Side-chain choices in a minibinder against an HTH LytTR-type domain-containing protein from Chitinophaga

Target sequence: MMDDFLFVKQSNGLFTKVDSRGIVLVEARGGCSKIVTTGGHYLVNSTLGELEGILPEIHFCRVNRSCLVGIGHISGFTVESIFILDKEVALTKAYAEKFFERVKVVF

Starting binder sequence: SRQIERNIKTIEDALIAEREDEDDREVVREFFAKLNTPEKRESFWKMMQGSGKKVKLRGASGVVEVSENGALLLNVHIRQLIRERRAQ

Predicted starting complex, target first:
């Protein structure tokens, strides 16, 4: 329902409907956040922590101080990195155990 | 190589030593038994060797240094396997 969507204000005053399942990752940007989706991105005044509180926990995991990832969009990981889109994002110790608990692995 | 095999045995021993329950120890042994080709053992060893902070694991026959996050991943996985066994 509403937990699956948010409305993100654009510079022209339009609030655009964003499906949380389409959010790939969220990056902290100097007191603001960049929401990266499958179709583009949005720069918002909300902090990463505020967005983490709004976005459904089932779909997202914090992986370092500056990045929240959509788990369904991860293409791979190593013990120290997350691969998502064509980016490599650090997986830091403080967040690693929670991340490993969220994924199923086969060795 | 023989060094990789010894290192993996040390990791297995360290994980077994952390546990008192024999059924849990058997879960660890079964996990490592599935690493049954040199290619699987080499791949596992490489996964454990990241570039970040290291930790020492102590087994019956030696000490091995691995990625701290690698040890975390392995422990999380073993705990999940133990939970699955107990749910059966």
């Amino acid at each position: 329902m509403m937990d699956d969507f948010l409305f993100v204000k654009q510079s022209n005053g339009l609030f655009t409907k964003v499906d949380s399942r389409g959010i790939v990752l969220v990056e902290a940007r100097g007191g603001c956040s960049k929401i990266v989706t499958t179709g583009g991105h949005y720069l918002v005044n909300s902090t990463l922590g505020e967005l983490e509180g709004i976005l459904p926990e089932i779909h997202f995991c914090r992986v370092n101080r500056s990045c929240l990832v959509g788990i369904g969009h991860i293409s791979g990981f190593t013990v120290e990195s997350i691969f998502i889109l064509d980016k490599e994002v650090a997986l830091t110790k403080a967040y690693a155990e929670k991340f490993f608990e969220r994924v199923k692995v086969v060795f | 190589s023989r060094q990789i095999e010894r290192n993996i045995k040390t990791i297995e021993d360290a994980l077994i030593a952390e546990r008192e329950d024999e059924d849990d120890r058997e879960v660890v042994r079964e996990f490592f038994a599935k690493l049954n080709t040199p290619e699987k053992r080499e791949s596992f060893w490489k996964m454990m060797q990241g570039s970040g902070k290291k930790v020492k694991l102590r087994g019956a026959s030696g000490v091995v240094e691995v990625s701290e996050n690698g040890a975390l991943l392995l422990n999380v996985h073993i705990r999940q396997l133990i939970r699955e066994r107990r749910a059966q």

The target site combines a hydrophobic patch, including Val79, Phe100 and Phe107, with charged Glu80, Lys93, Glu97 and Glu101. The 88-residue binder meets it mainly through its fourth helix, helped by nearby segments. Every structure and binding outcome here is a prediction from modeled complexes rather than a measurement. Each trial mutates the current lead, initially the starting binder.

Problem 1. What follows from Gly70 to Val and Leu73 to Asn, both in the fourth helix?

Solution. Predicted affinity is far lower, and no reliable complex emerges. Leu73 lay against the target's Phe100 and Phe107, probably poor company for an amide. Valine may also crowd target Val79, which Gly70 grazed.

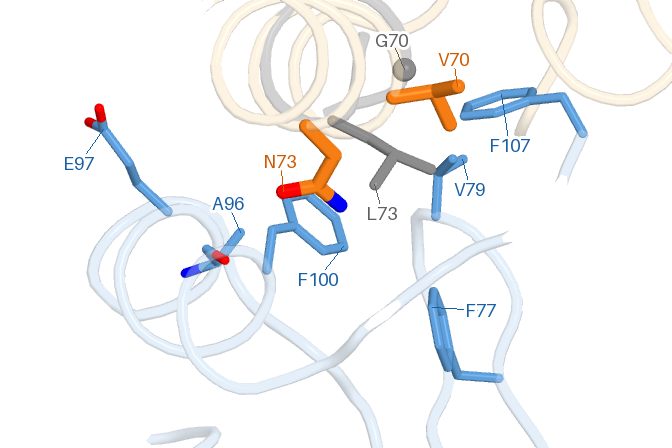
Leu73 to Asn and Gly70 to Val, overlaid on the earlier pose, with old side chains gray, new ones orange and target residues, including Val79, Phe100 and Phe107, blue. Here and below, any dashes link polar atoms that lie close in one sampled model; the text counts only contacts that most of the models share.

Problem 2. What about Phe31 to Leu, Gly52 to Asn and Asn69 to His?

Solution. The variant is predicted to bind more weakly. Asn69 hydrogen-bonds to the target backbone at Val79 and Leu91; histidine keeps only the first bond. Loop position 52 loses its backbone bond to target Glu80, and position 31 leaves target Phe107. Any of these losses could matter.

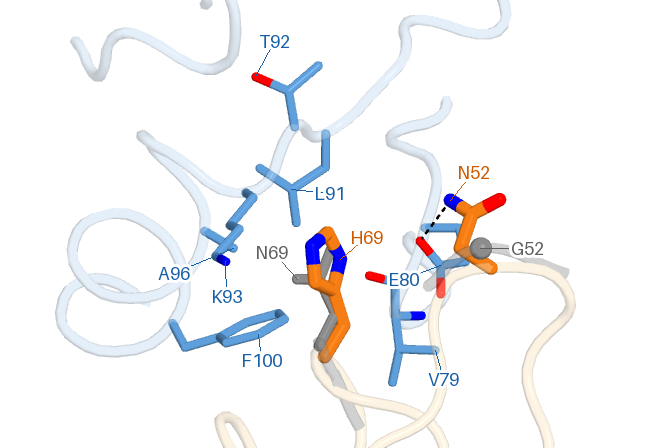
Asn69 to His and Gly52 to Asn near target Val79, Glu80 and Leu91.

Problem 3. How does Asn69 to Gln fare?

Solution. Predicted affinity is about the same, so Asn69 stays. The longer amide keeps both backbone bonds and adds one to target Lys93, perhaps offset by binder Ser67 losing its bond to target Glu80.

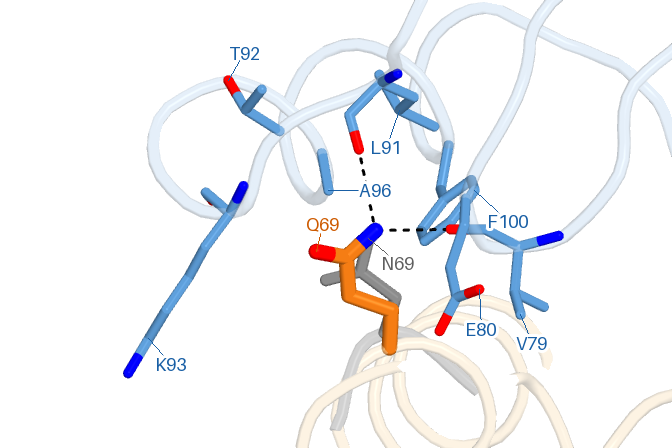
Asn69 to Gln beside target Val79, Leu91 and Lys93.

Problem 4. And Phe31 to Trp, in the second helix?

Solution. Predicted binding is essentially unchanged, and Phe31 stays. Either ring rests on target Phe107. Binder Met47 and Ser51 lose contacts with target Val79 and Glu80, respectively, at no evident cost.

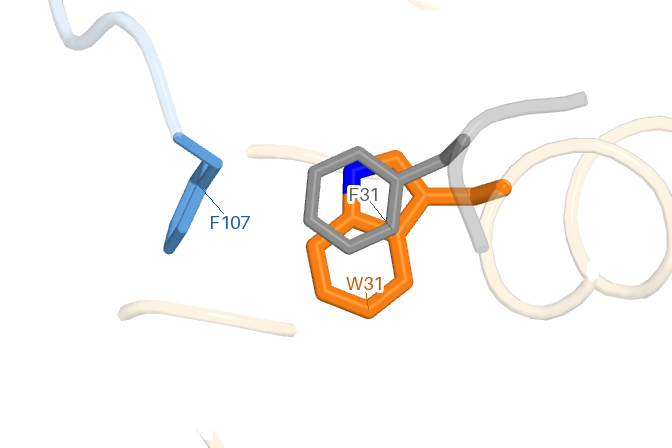
Phe31 to Trp beside target Phe107.

Problem 5. What does Lys53 to Pro do in the loop?

Solution. This design is predicted to bind more tightly and becomes the current lead. The contacts do not explain why: both residues only brush target Glu80, and binder Ser51 loses a bond to it. Proline may stiffen the loop.

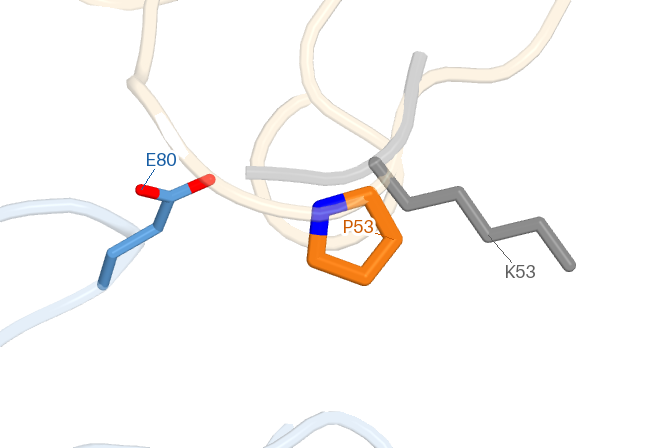
Lys53 to Pro near target Glu80.

Problem 6. What happens with Phe31 to Trp, Leu72 to His and Arg79 to Phe?

Solution. Predicted affinity is much lower, with no dependable binding arrangement. Tryptophan was tolerated earlier, so suspicion falls on the others. Histidine puts polarity where Leu72 met target Phe100, and phenylalanine cannot replace arginine's pairing with the target's glutamates.

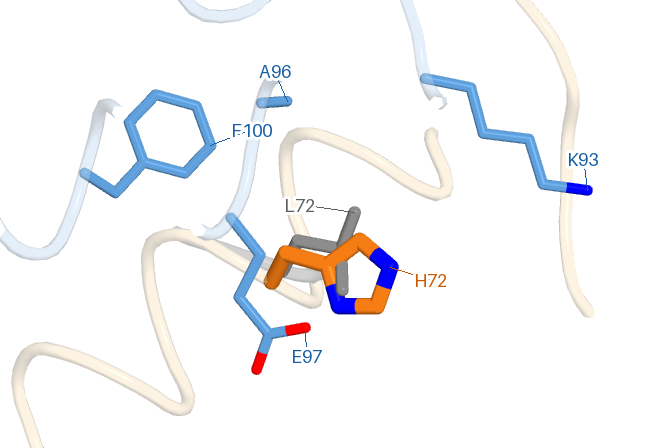
Leu72 to His near target Glu97 and Phe100.

Problem 7. How about Met47 to Arg, in the third helix?

Solution. It is predicted to bind far more weakly and cannot be placed with confidence. Methionine nestled against target Val79 and Phe107, where burying a charge is probably costly.

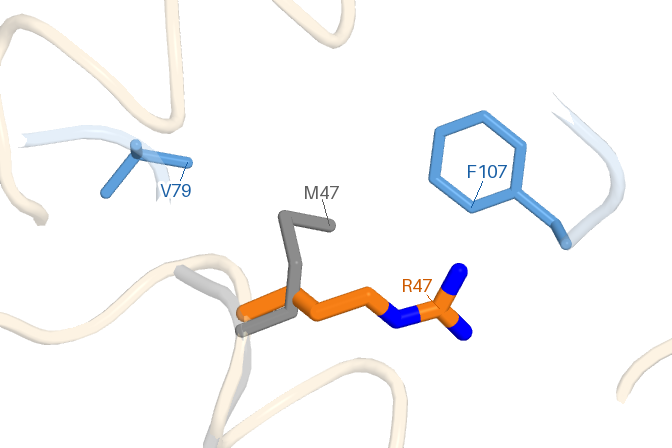
Met47 to Arg, overlaid on the earlier pose, with target Val79 and Phe107.

Problem 8. What comes of Asn69 to Met with Leu73 to Ile?

Solution. Predicted affinity is lower. Methionine offers packing but gives up asparagine's bonds to the target backbone, while isoleucine trades target Phe107 for Phe77. Either mutation could be responsible.

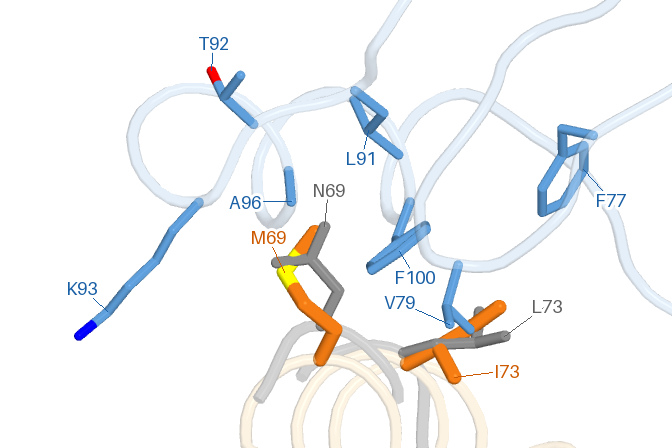
Asn69 to Met and Leu73 to Ile near target Phe77, Val79 and Leu91.

Problem 9. What about Ser51 to Thr, Pro53 to Lys and Leu73 to Phe?

Solution. Predicted affinity is higher, and all three carry forward, including the return to lysine. Phe73 keeps leucine's contacts with target Val79, Phe100 and Phe107 and adds Phe77 and Val105. That broader coverage is the likeliest cause, since Thr51 merely preserves a backbone bond to target Glu80 and Lys53 makes no lasting contact.

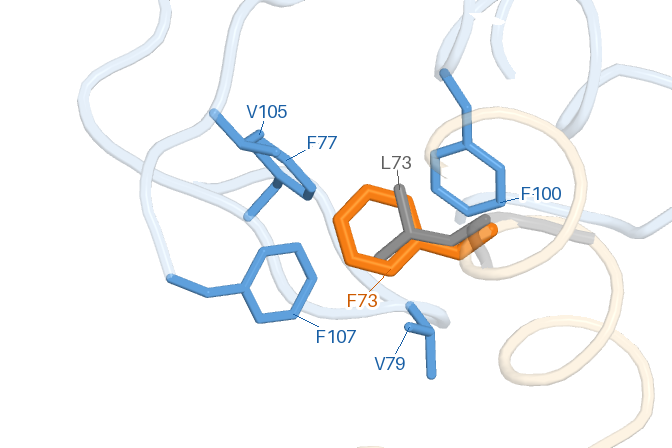
Leu73 to Phe among target Phe77, Val79, Phe100, Val105 and Phe107.

Problem 10. How do Gly52 to Gln and Gln80 to Arg fare together?

Solution. The pair gives a new current lead, predicted to bind more tightly. Gln52 retains glycine's bond to target Glu80, lies against that residue and adds bonds to the target backbone at Glu80 and Leu91. In the fourth helix, Arg80 turns a glancing contact into a bond to target Val103's backbone. Both may contribute.

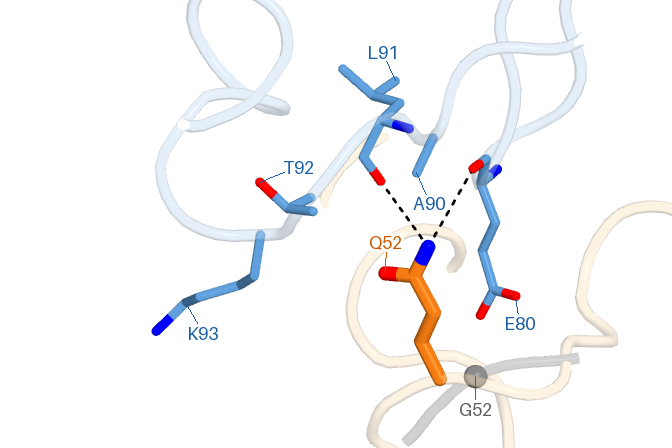
Gly52 to Gln beside target Glu80 and Leu91.

Problem 11. What does Phe73 to Met do?

Solution. Predicted affinity is lower. Methionine is still hydrophobic but misses target Phe77 and Val105, suggesting that the ring's breadth matters.

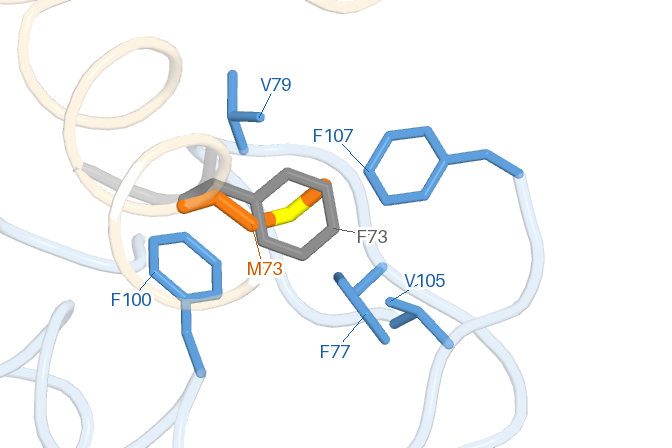
Phe73 to Met near target Phe77, Phe100 and Val105.

Problem 12. And Gln52 to Gly, Asn69 to Gln and Phe73 to Leu?

Solution. This combination is predicted to bind much more weakly. Binder positions 51 and 52 lose their hydrogen bonds, Leu73 misses target Phe77 and Val105, and binder Phe31 and Met47 give way to Ala14 and Leu74 at target Phe107. Gln69 bonds as it did when tolerated alone, so the other mutations seem likelier causes.

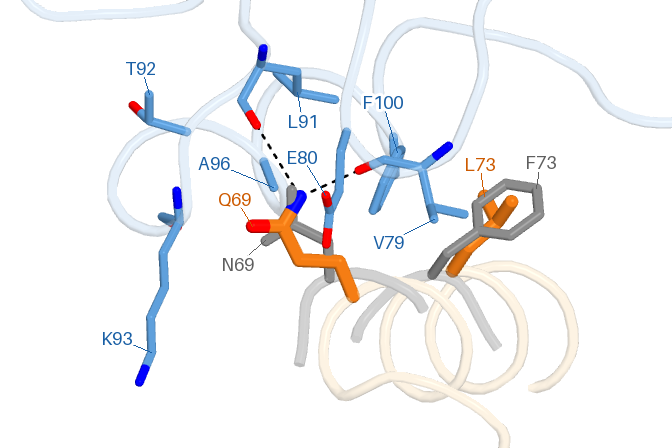
Asn69 to Gln and Phe73 to Leu near target Val79, Leu91 and Phe100.

Problem 13. What happens with Gly50 to Ala and Gln52 to Gly?

Solution. The design is predicted to bind more weakly. Gln52's bonds vanish, as do those from binder Thr51 and Ser67 to target Glu80, while Ala50 only skims the surface. This supports a role for glutamine without isolating it.

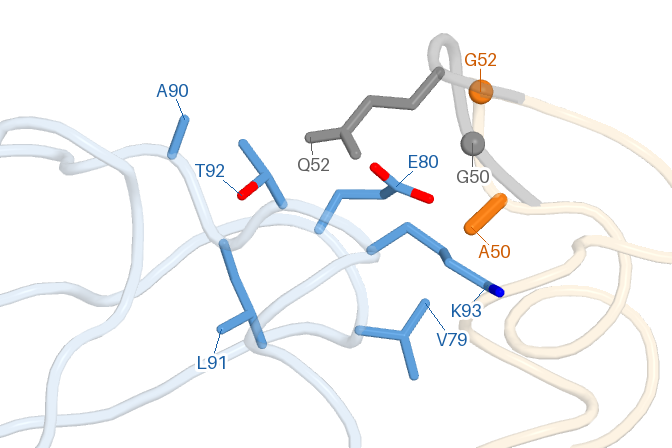
Gln52 to Gly and Gly50 to Ala near target Val79, Glu80 and Leu91.

Problem 14. How does Phe73 to Ile compare?

Solution. Predicted affinity is far lower. Isoleucine keeps target Phe77 and Phe100 but loses Val79, Val105 and Phe107. A short side chain branched near the backbone apparently cannot span the patch.

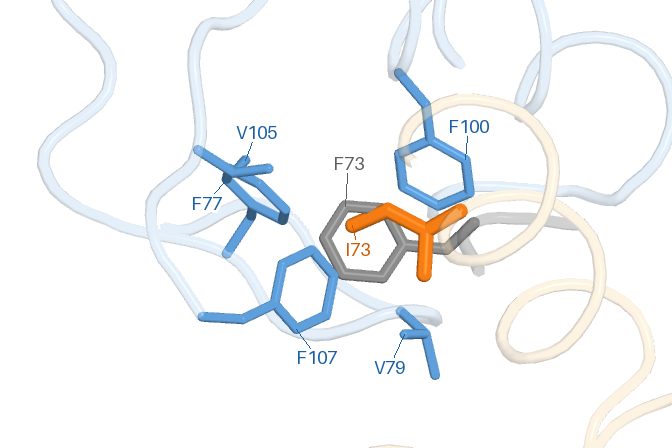
Phe73 to Ile among target Phe77, Val79, Phe100, Val105 and Phe107.

Problem 15. What about Gln49 to Ser, Gly50 to Tyr and Val76 to Tyr?

Solution. The variant is predicted to bind far more weakly. Tyr76 meets target Phe100 and Glu101 just as valine did, and Ser49 and Tyr50 contribute little contact. Binder Gln52 loses part of its hold on target Glu80, so a disturbed loop is one possible cause.

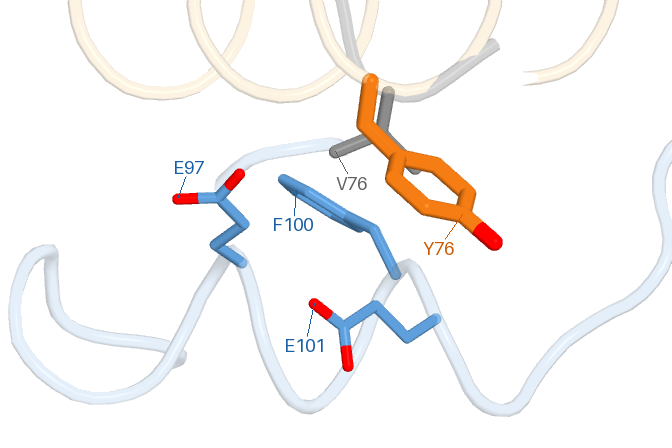
Val76 to Tyr beside target Glu97, Phe100 and Glu101.

Problem 16. What follows from Thr51 to His, Gly70 to Met and His77 to Met?

Solution. Predicted affinity is much lower. Positions 51 and 77 keep their partners, and Met70 now presses on target Val79. However, binder Met47 loses target Phe107, and binder Ser67 and Asn69 lose target Glu80. Bulk at position 70 may displace its neighbors.

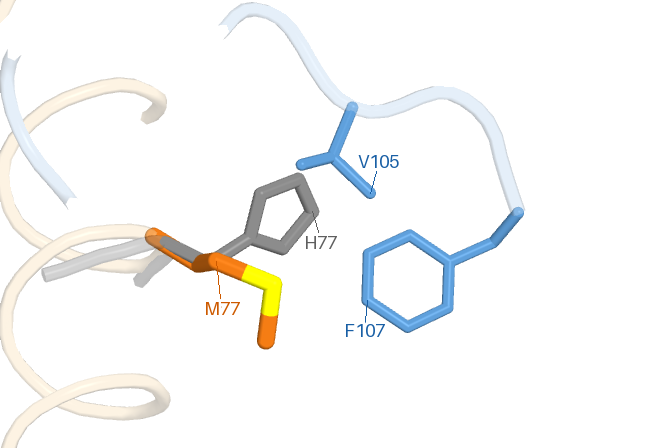
His77 to Met near target Val105 and Phe107.

Problem 17. How do Ser67 to Arg, Leu72 to Phe and Arg80 to Val fare?

Solution. Predicted binding is far weaker, with no trustworthy complex to inspect. The mutations remove side chains that bonded to target Glu80 and Val103, and a ring may fit poorly where leucine met target Glu97 and Phe100. Their effects cannot be separated.

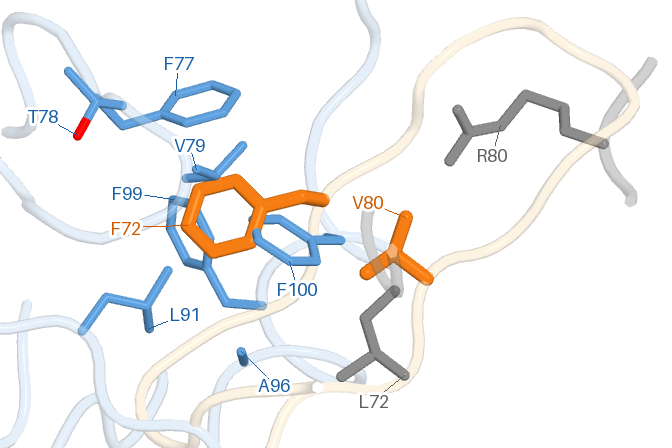
Leu72 to Phe and Arg80 to Val, overlaid on the earlier pose, with target residues including Val79, Ala96 and Phe100.

The best design comes from trial 10. It carries Ser51 to Thr, Gly52 to Gln, Leu73 to Phe and Gln80 to Arg, has a confidently modeled interface, and is predicted to bind far more tightly than the start.

Final binder sequence: SRQIERNIKTIEDALIAEREDEDDREVVREFFAKLNTPEKRESFWKMMQGTQKKVKLRGASGVVEVSENGALFLNVHIRRLIRERRAQ

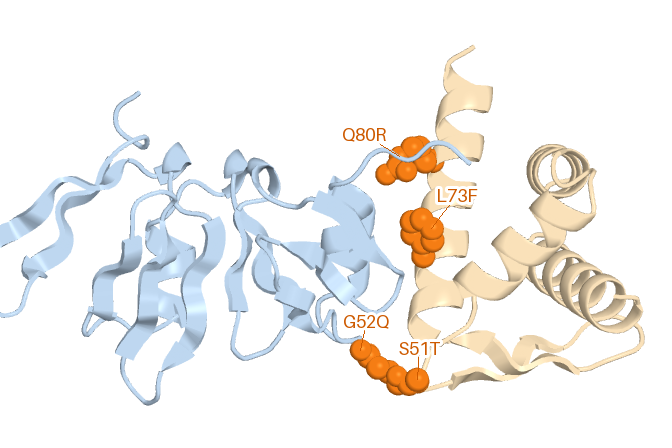
The final complex, with the target pale blue, the binder pale orange and side chains that differ from the start as orange spheres.

Against this target, the predictions favor broad hydrophobic coverage bordered by hydrogen bonds. Binder position 73 gives the clearest evidence: phenylalanine spans the patch and outperforms methionine and isoleucine in single mutations. Around it, the favored design keeps nonpolar Met47, Leu72 and Val76, along with His77 and an aromatic ring at 31.

At the border, the predictions favor an amide at binder position 69 to bond with the target backbone, and Gln52 and Arg80, which were introduced together. Binder Thr51 and Ser67 hold target Glu80, while binder Glu68 and Arg79 pair with target Lys93 and Glu97. The models argue against arginine at 47 and smaller side chains at 73. Less certainly, because those mutations came in groups, they also argue against replacing the glycines at 50 and 70 or removing the arginines at 79 and 80.